The target was the NADH:ubiquinone oxidoreductase 30kDa subunit domain-containing protein from the TACK group, or possibly one domain of it.

Target sequence: MGREEEVVEAVRGALGPKLLEGSIAKPGRVVLRVERGAHREAIKALRGRFGELHLFSIVGADLGDRLELTYNLWLYGPRLHVMLKVGIPIEKPEVETITDIVPGSTLYEREVYEMLGVVFKGHPNLRRLFLPEDWPEGVYPLRKGAKLEGVA

Starting nanobody binder, numbered sequentially along the chain: QVQLQESGGGLVQAGGSLRLSCAASGRTFGLLAMGWFRQAPGKEREFVATIIWISGDTYYTDSVKGRFTISRDNAKNTVYLQMNSLKPDDTAVYYCAATRRVFPNGMIEGKVDYWGQGTQVTVSS

A model of the two together, with the target as the first chain:
Amino acid sequence: MGREEEVVEAVRGALGPKLLEGSIAKPGRVVLRVERGAHREAIKALRGRFGELHLFSIVGADLGDRLELTYNLWLYGPRLHVMLKVGIPIEKPEVETITDIVPGSTLYEREVYEMLGVVFKGHPNLRRLFLPEDWPEGVYPLRKGAKLEGVA
Amino acid sequence: QVQLQESGGGLVQAGGSLRLSCAASGRTFGLLAMGWFRQAPGKEREFVATIIWISGDTYYTDSVKGRFTISRDNAKNTVYLQMNSLKPDDTAVYYCAATRRVFPNGMIEGKVDYWGQGTQVTVSS
């Protein structure tokens, strides 16, 4: 049994139907798409089964019909990369924070908030991080259709 | 590239049995599930059964539960479909399917990565 297959099956076992899709993109890289909120359960399951992990980025994208977050995790034990993906409705762009279980996510979540307008429920200090002070409120530069006239 | 080779189809009387086989070859790394779909004349292709490669968990469409059994031989990269108590309504081309993706309720036709060429099963009344 390969380490990549073992990671997929561990999350499938823990999440059941909340794992919407699991795949192996290439050797050393696993992609897991989960229900909104189940990303917290997935991270806990991975840590419990495989030991320490490192979150090295959160990438957000506007896909048109939804926003998608990718939590990029390195699993030290099996030495592989997990791309944990969560879809978020554009009309109510909310997701539970992971700052309580991965404290290093604090600034990553603030970056996604300011760039895409995703509200991380339970975040201890959710506010803009990098955008200039005079940036218009409610303008999210990575959203499709963002009005960027007069900015940088 | 993955190649799927089906065998075991044929003509059988109602109430009889057949065993289908599907051998996978080529770049099989990362395959997570294999299974079977079928297409009767004039109908859309439908899911029959799947087996999760690592766990051995199986899923079946309702019309075949209790009559069909999917199994695997990991050493040969082969899945089998044992079809018992066959009915004329089971007459179809049976397609082996393989995917690098797992889903909650088995395989989804639009998400299958590799298809076999199909094998005809004909059940006479």
């Amino acid at each position: 049994m390969g380490r990549e297959e073992e990671v997929v099956e561990a999350v499938r076992g823990a999440l059941g139907p909340k794992l919407l899709e699991g795949s192996i993109a290439k050797p050393g890289r696993v992609v897991l798409r989960v229900e909104r909120g189940a990303h917290r359960e997935a991270i806990k399951a991975l840590r419990g089964r495989f030991g320490e992990l490192h979150l090295f980025s959160i990438v957000g994208a506007d896909l048109g019909d939804r926003l998608e977050l990718t939590y990029n995790l390195w699993l030290y034990g099996p030495r592989l990369h997990v791309m944990l993906k969560v879809g978020i409705p554009i009309e109510k762009p909310e997701v539970e924070t992971i700052t309580d279980i991965v404290p290093g996510s604090t600034l990553y979540e603030r970056e996604v908030y300011e760039m895409l307008g995703v509200v991380f429920k339970g975040h201890p200090n959710l506010r803009r991080l990098f955008l200039p002070e005079d940036w218009p409120e409610g303008v999210y530069p990575l959203r499709k259709g963002a009005k960027l006239e007069g900015v940088a | 590239q993955v190649q799927l080779q089906e065998s075991g189809g044929g003509l059988v009387q109602a109430g009889g049995s057949l065993r289908l086989s599907c051998a996978a070859s080529g770049r099989t790394f990362g395959l997570l599930a294999m299974g079977w779909f079928r297409q009767a004349p004039g109908k859309e292709r439908e899911f029959v059964a799947t087996i999760i490669w690592i766990s051995g968990d199986t899923y079946y469409t309702d019309s075949v539960k209790g009559r069909f059994t999917i199994s695997r031989d990991n050493a040969k990269n082969t899945v089998y479909l044992q079809m018992n108590s066959l009915k004329p309504d089971d007459t179809a081309v049976y397609y082996c399917a393989a995917t690098r993706r797992v889903f909650p309720n088995g395989m989804i036709e639009g998400k299958v990565d590799y298809w076999g060429q199909g094998t005809q099963v004909t059940v006479s009344s």

All structures and binding effects described here were predicted by computation, not measured in a laboratory.

## Round 1: position 32

The first edit to the binder was L to K at position 32, in CDR1, and the predicted outcome was a steep decline in binding. L32 had rested against the target's E5, V8, S23 and I24, whereas the variant could not be placed reliably. A charged amine was probably ill suited to the nonpolar V8 and I24, even with E5 nearby.

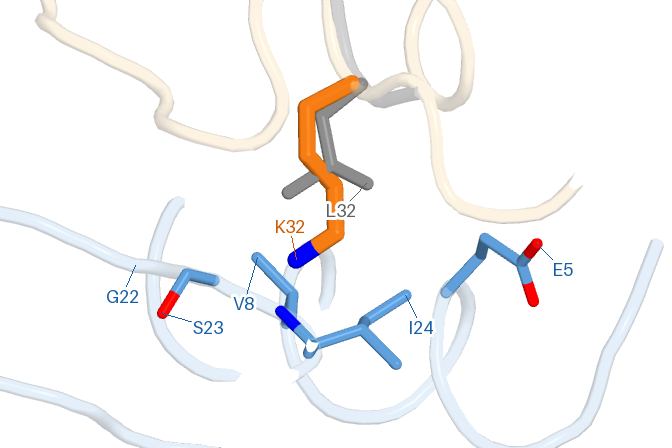
L to K at position 32, overlaid on the earlier pose near target E5, V8 and I24, with the old side chain gray, the new one orange and target residues blue. The close-ups each come from a single predicted structure, whose polar contacts are dashed; a bond that most other predictions lack is treated as absent in the text.

## Round 2: positions 32 and 102

With L to Y at position 32 and V to T at position 102, in CDR3, affinity was expected to fall sharply. The binder's V102 had packed against target R12 and G22 and formed a backbone hydrogen bond with G22. No dependable binding arrangement emerged. Both edits brought hydroxyl groups to aliphatic positions, but their effects could not be separated.

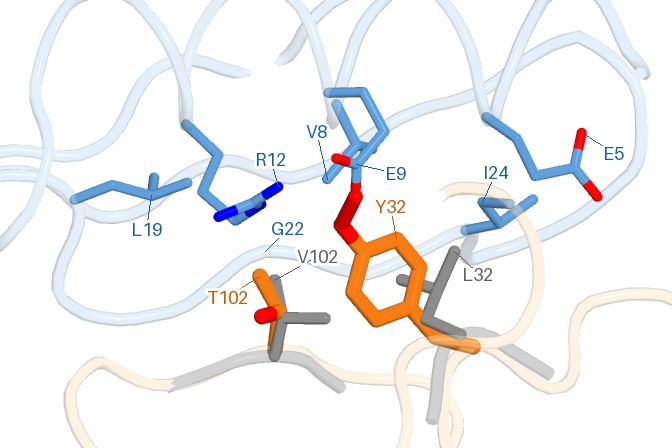
L to Y at position 32 and V to T at position 102, with target V8, R12, G22 and I24.

## Round 3: position 52

In the variant with I to P at position 52, in CDR2, modelled binding was much weaker than in the starting design. I52 had lain against target R12, and the variant's placement was uncertain. Proline may have removed that packing or distorted the loop carrying the binder's other R12 contacts.

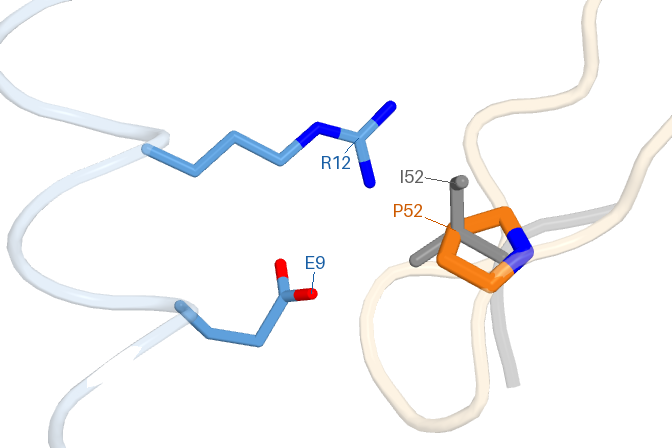
I to P at position 52, with target E9 and R12.

## Round 4: position 102

Relative to the starting design, V to N at position 102 was predicted to strongly disfavor complex formation. No credible complex was obtained. Asparagine could in principle retain the backbone bond to target G22, so its polar amide was more likely a poor substitute for valine's packing against R12 and G22.

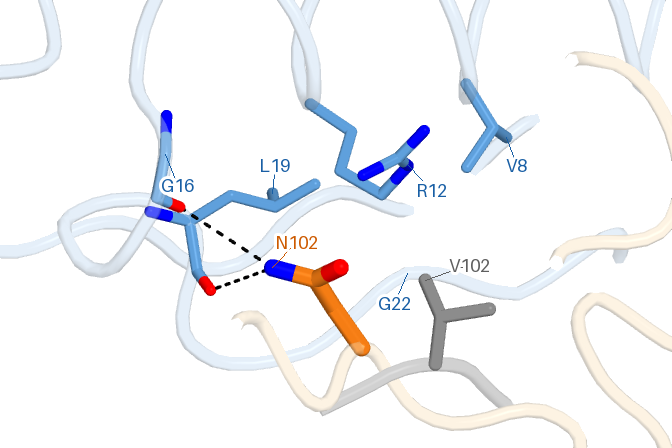
V to N at position 102, with target V8, R12, L19 and G22.

## Round 5: position 32

The next edit was H in place of L, that is, L to H at position 32, and computed binding declined severely. The model again found no convincing placement. Together with the lysine result, this suggested that the patch around target V8 and I24 preferred an aliphatic partner to a polar one.

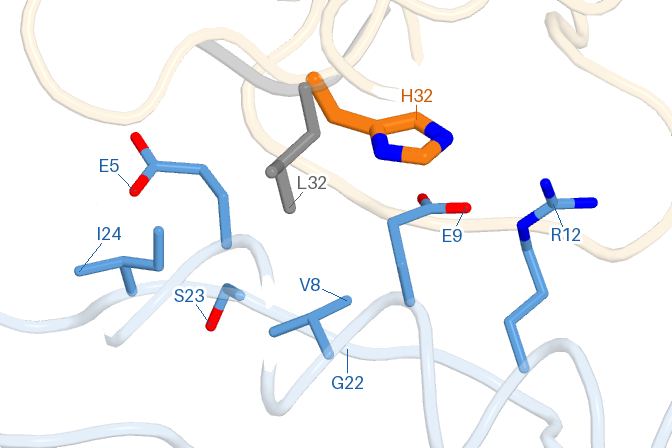
L to H at position 32, with target E5, V8, S23 and I24.

## Round 6: positions 55 and 104

With S to F at position 55 and P to L at position 104, predicted affinity decreased greatly. The binder's S55 had hydrogen-bonded to target R12, and P104 had packed against P17 and L20. The variant's contacts could not be established. Losing either the hydroxyl or proline's rigidity might have been responsible.

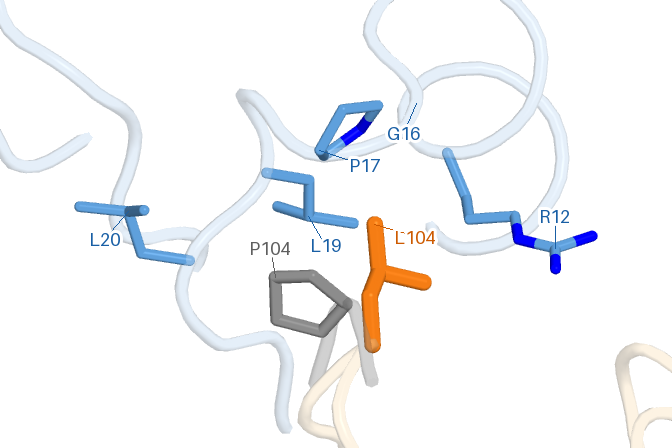
P to L at position 104, with target P17, L19 and L20.

## Round 7: positions 54 and 101

In the variant with I to L at position 54 and R to K at position 101, modelled binding was stronger than in the starting design. L54 met the same target residues as I54, namely M1, E5 and E9. K101 gave up arginine's salt bridge to target E21 and only grazed E21, G22 and S23. Leucine may have fitted the helix surface better, but the contacts did not explain the gain or assign it to either edit. Both were carried forward.

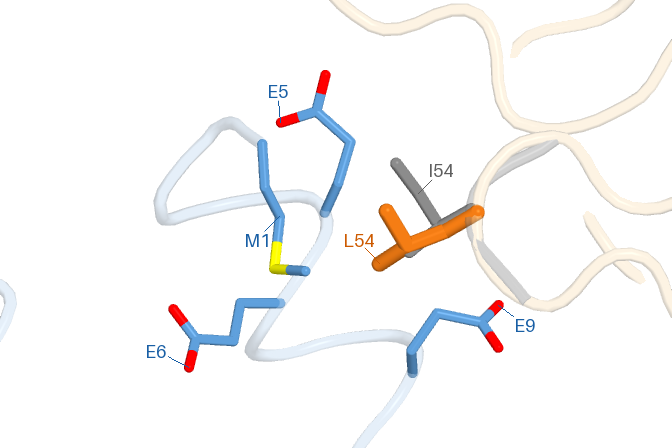
I to L at position 54, with target M1, E5, E6 and E9.

## Round 8: position 55

Relative to the best design so far, S to N at position 55 was predicted to disfavor complex formation. S55 had by then only brushed target E9 and R12, while N55 formed a hydrogen bond to E9. The added bond did not account for the decline, although the larger amide may have been harder to accommodate. Serine was retained.

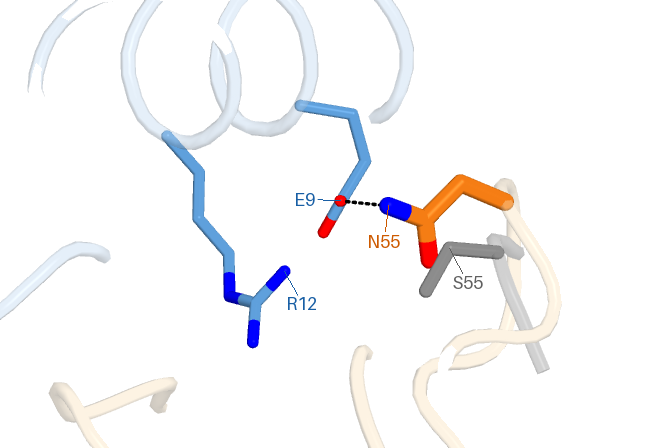
S to N at position 55, with target E9 and R12.

## Round 9: position 57

The binder received the edit D to W at position 57, and the computed outcome was a decline in binding. The salt bridge from D57 to target R12 gave way to packing by tryptophan. The binder's I52 and Y59 also lost their R12 contacts, while I52 and S55 engaged target E9. The aspartate therefore seemed to help organize CDR2 around the arginine, and it was kept.

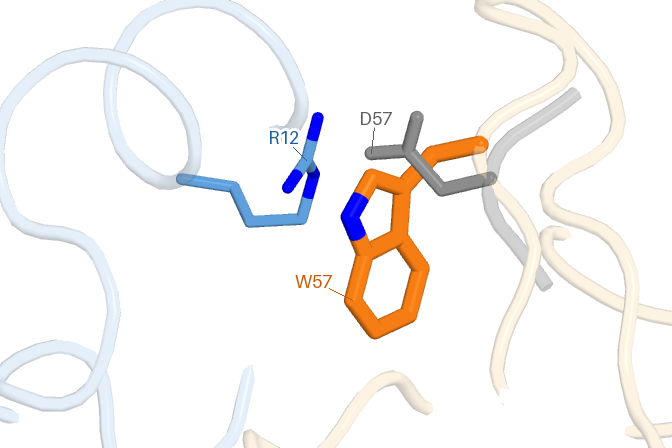
D to W at position 57, with target R12.

## Round 10: positions 54 and 102

With L to I at position 54 and V to L at position 102, affinity was expected to decrease. The restored I54 contacted the same residues as L54. L102 kept the backbone bond to target G22 but packed only against R12. Elsewhere, binder L32 traded V8 and I24 for S23, I52 left R12, and K101 gained packing with E21. The longer side chain at 102 may have shifted the binder, though the reversal at 54 could also have contributed. Neither edit was kept.

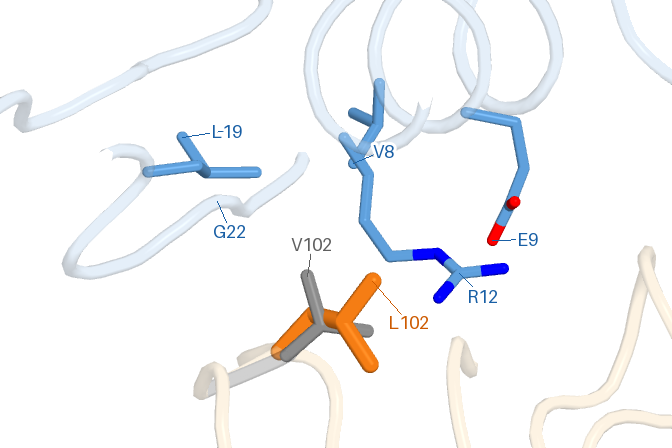
V to L at position 102, with target V8, R12, L19 and G22.

## Round 11: position 29

In the variant with F to S at position 29, in CDR1, predicted binding was stronger than in the best design so far. F29 had packed against target E4, I24 and P27, whereas S29 made only slight contact with E5. The lost packing did not explain an improvement, but a small polar residue may have let the loop settle more easily beside this acidic surface. The edit was carried forward.

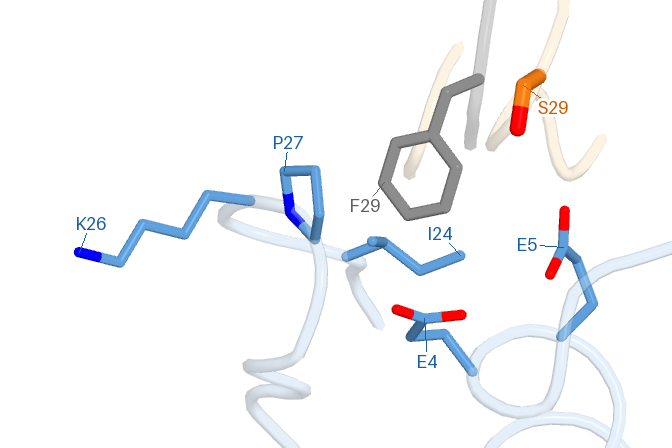
F to S at position 29, with target E4, E5, I24 and P27.

## Round 12: position 53

Relative to the best design so far, W to L at position 53, in CDR2, was predicted to favor complex formation. W53 had made no persistent target contact, and L53 scarcely reached target M1. Any benefit was probably indirect, perhaps arising from less bulk beside the binder's I52 and L54. This edit was also retained.

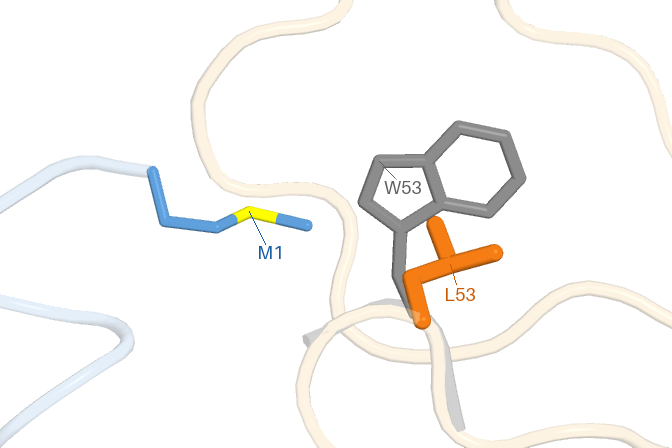
W to L at position 53, with target M1.

## Round 13: position 101

The next edit was K to T at position 101, and computed binding was essentially unchanged. K101 had come to rest against target S23, and T101 contacted both E21 and S23. The binder's K111 gained a salt bridge to E21, while V102 lost its packing against R12. These shifts may have offset each other, and a positive charge at 101 appeared dispensable. The design with K101 remained the reference.

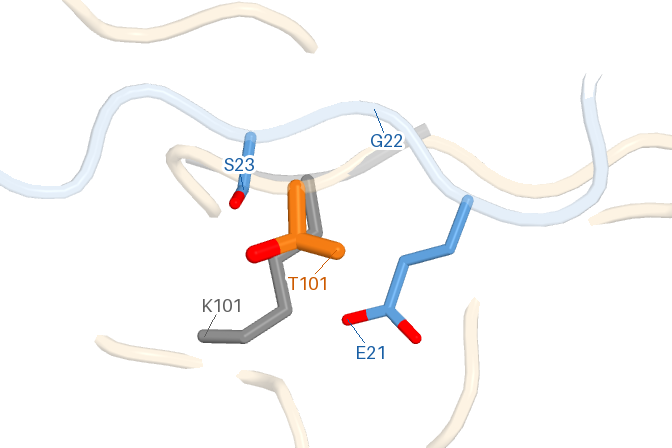
K to T at position 101, with target E21, G22 and S23.

## Round 14: positions 57 and 102

With D to W at position 57 and V to K at position 102, affinity was expected to drop steeply. Both original residues had engaged target R12, and the variant could not be positioned with certainty. W57 alone had caused a smaller decline in an earlier design, suggesting that lysine added a penalty, plausibly by bringing a long, positive side chain near the arginine. Both edits were discarded.

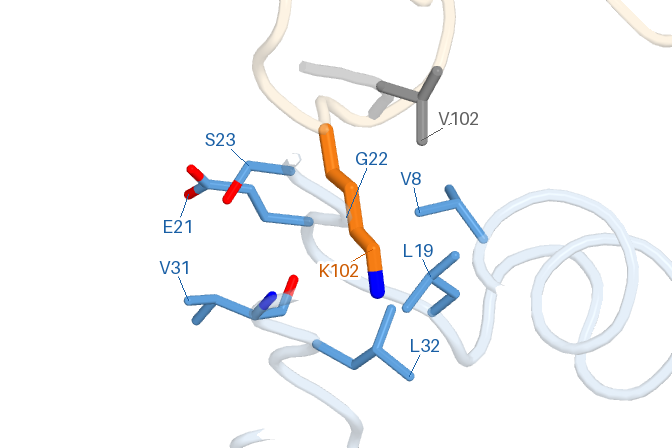
V to K at position 102, overlaid on the earlier pose near target V8, L19, E21 and G22.

## Round 15: positions 100 and 103

In the variant with R to T at position 100 and F to H at position 103, both in CDR3, modelled binding was about as strong as in the best design so far. T100 preserved the backbone hydrogen bond to target I24, which required no particular side chain. H103 packed against target E21 as phenylalanine had and added a hydrogen bond, while binder K111 formed a salt bridge to E21. These additions brought no clear advantage, and the edits were not adopted.

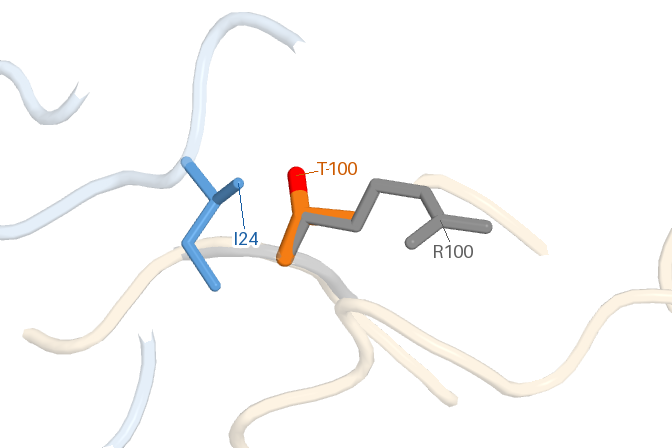
R to T at position 100, with target I24.

## The final design and the target's preferences

The best design overall came from round 12 and combined F to S at position 29, W to L at 53, I to L at 54 and R to K at 101. Its predicted binding was far better than that of the starting design, and its interface was modelled with confidence.

Final sequence: QVQLQESGGGLVQAGGSLRLSCAASGRTSGLLAMGWFRQAPGKEREFVATIILLSGDTYYTDSVKGRFTISRDNAKNTVYLQMNSLKPDDTAVYYCAATRKVFPNGMIEGKVDYWGQGTQVTVSS

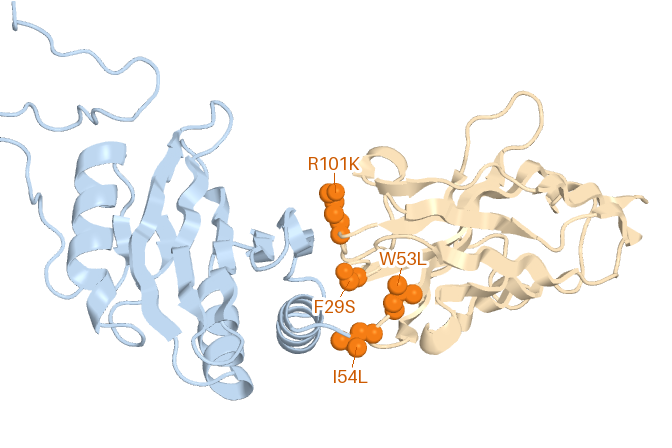
The final complex, with the target pale blue, the binder pale orange and side chains that differ from the start as orange spheres.

The predictions favored a binder that surrounded target R12, with aspartate at 57 for a salt bridge, hydroxyls from S55 and Y59 for hydrogen bonds, and I52 and V102 for packing. Along the target's first helix and adjoining strand, they favored aliphatic side chains, with binder L32 against E5, V8 and I24, and L54 against M1, E5, E6 and E9. Binder backbone bonds joined G30 to E5, R100 to I24 and V102 to G22, while P104 covered target P17 and L20.

Smaller residues were preferred at binder positions 29 and 53, and positions 100, 101 and 103 tolerated the substitutions tried, with extra bonds to target E21 offering no evident gain. The predictions argued against polar or charged residues at 32 and 102, proline at 52, enlarging S55 or V102, and exchanging the charge of D57 for aromatic bulk.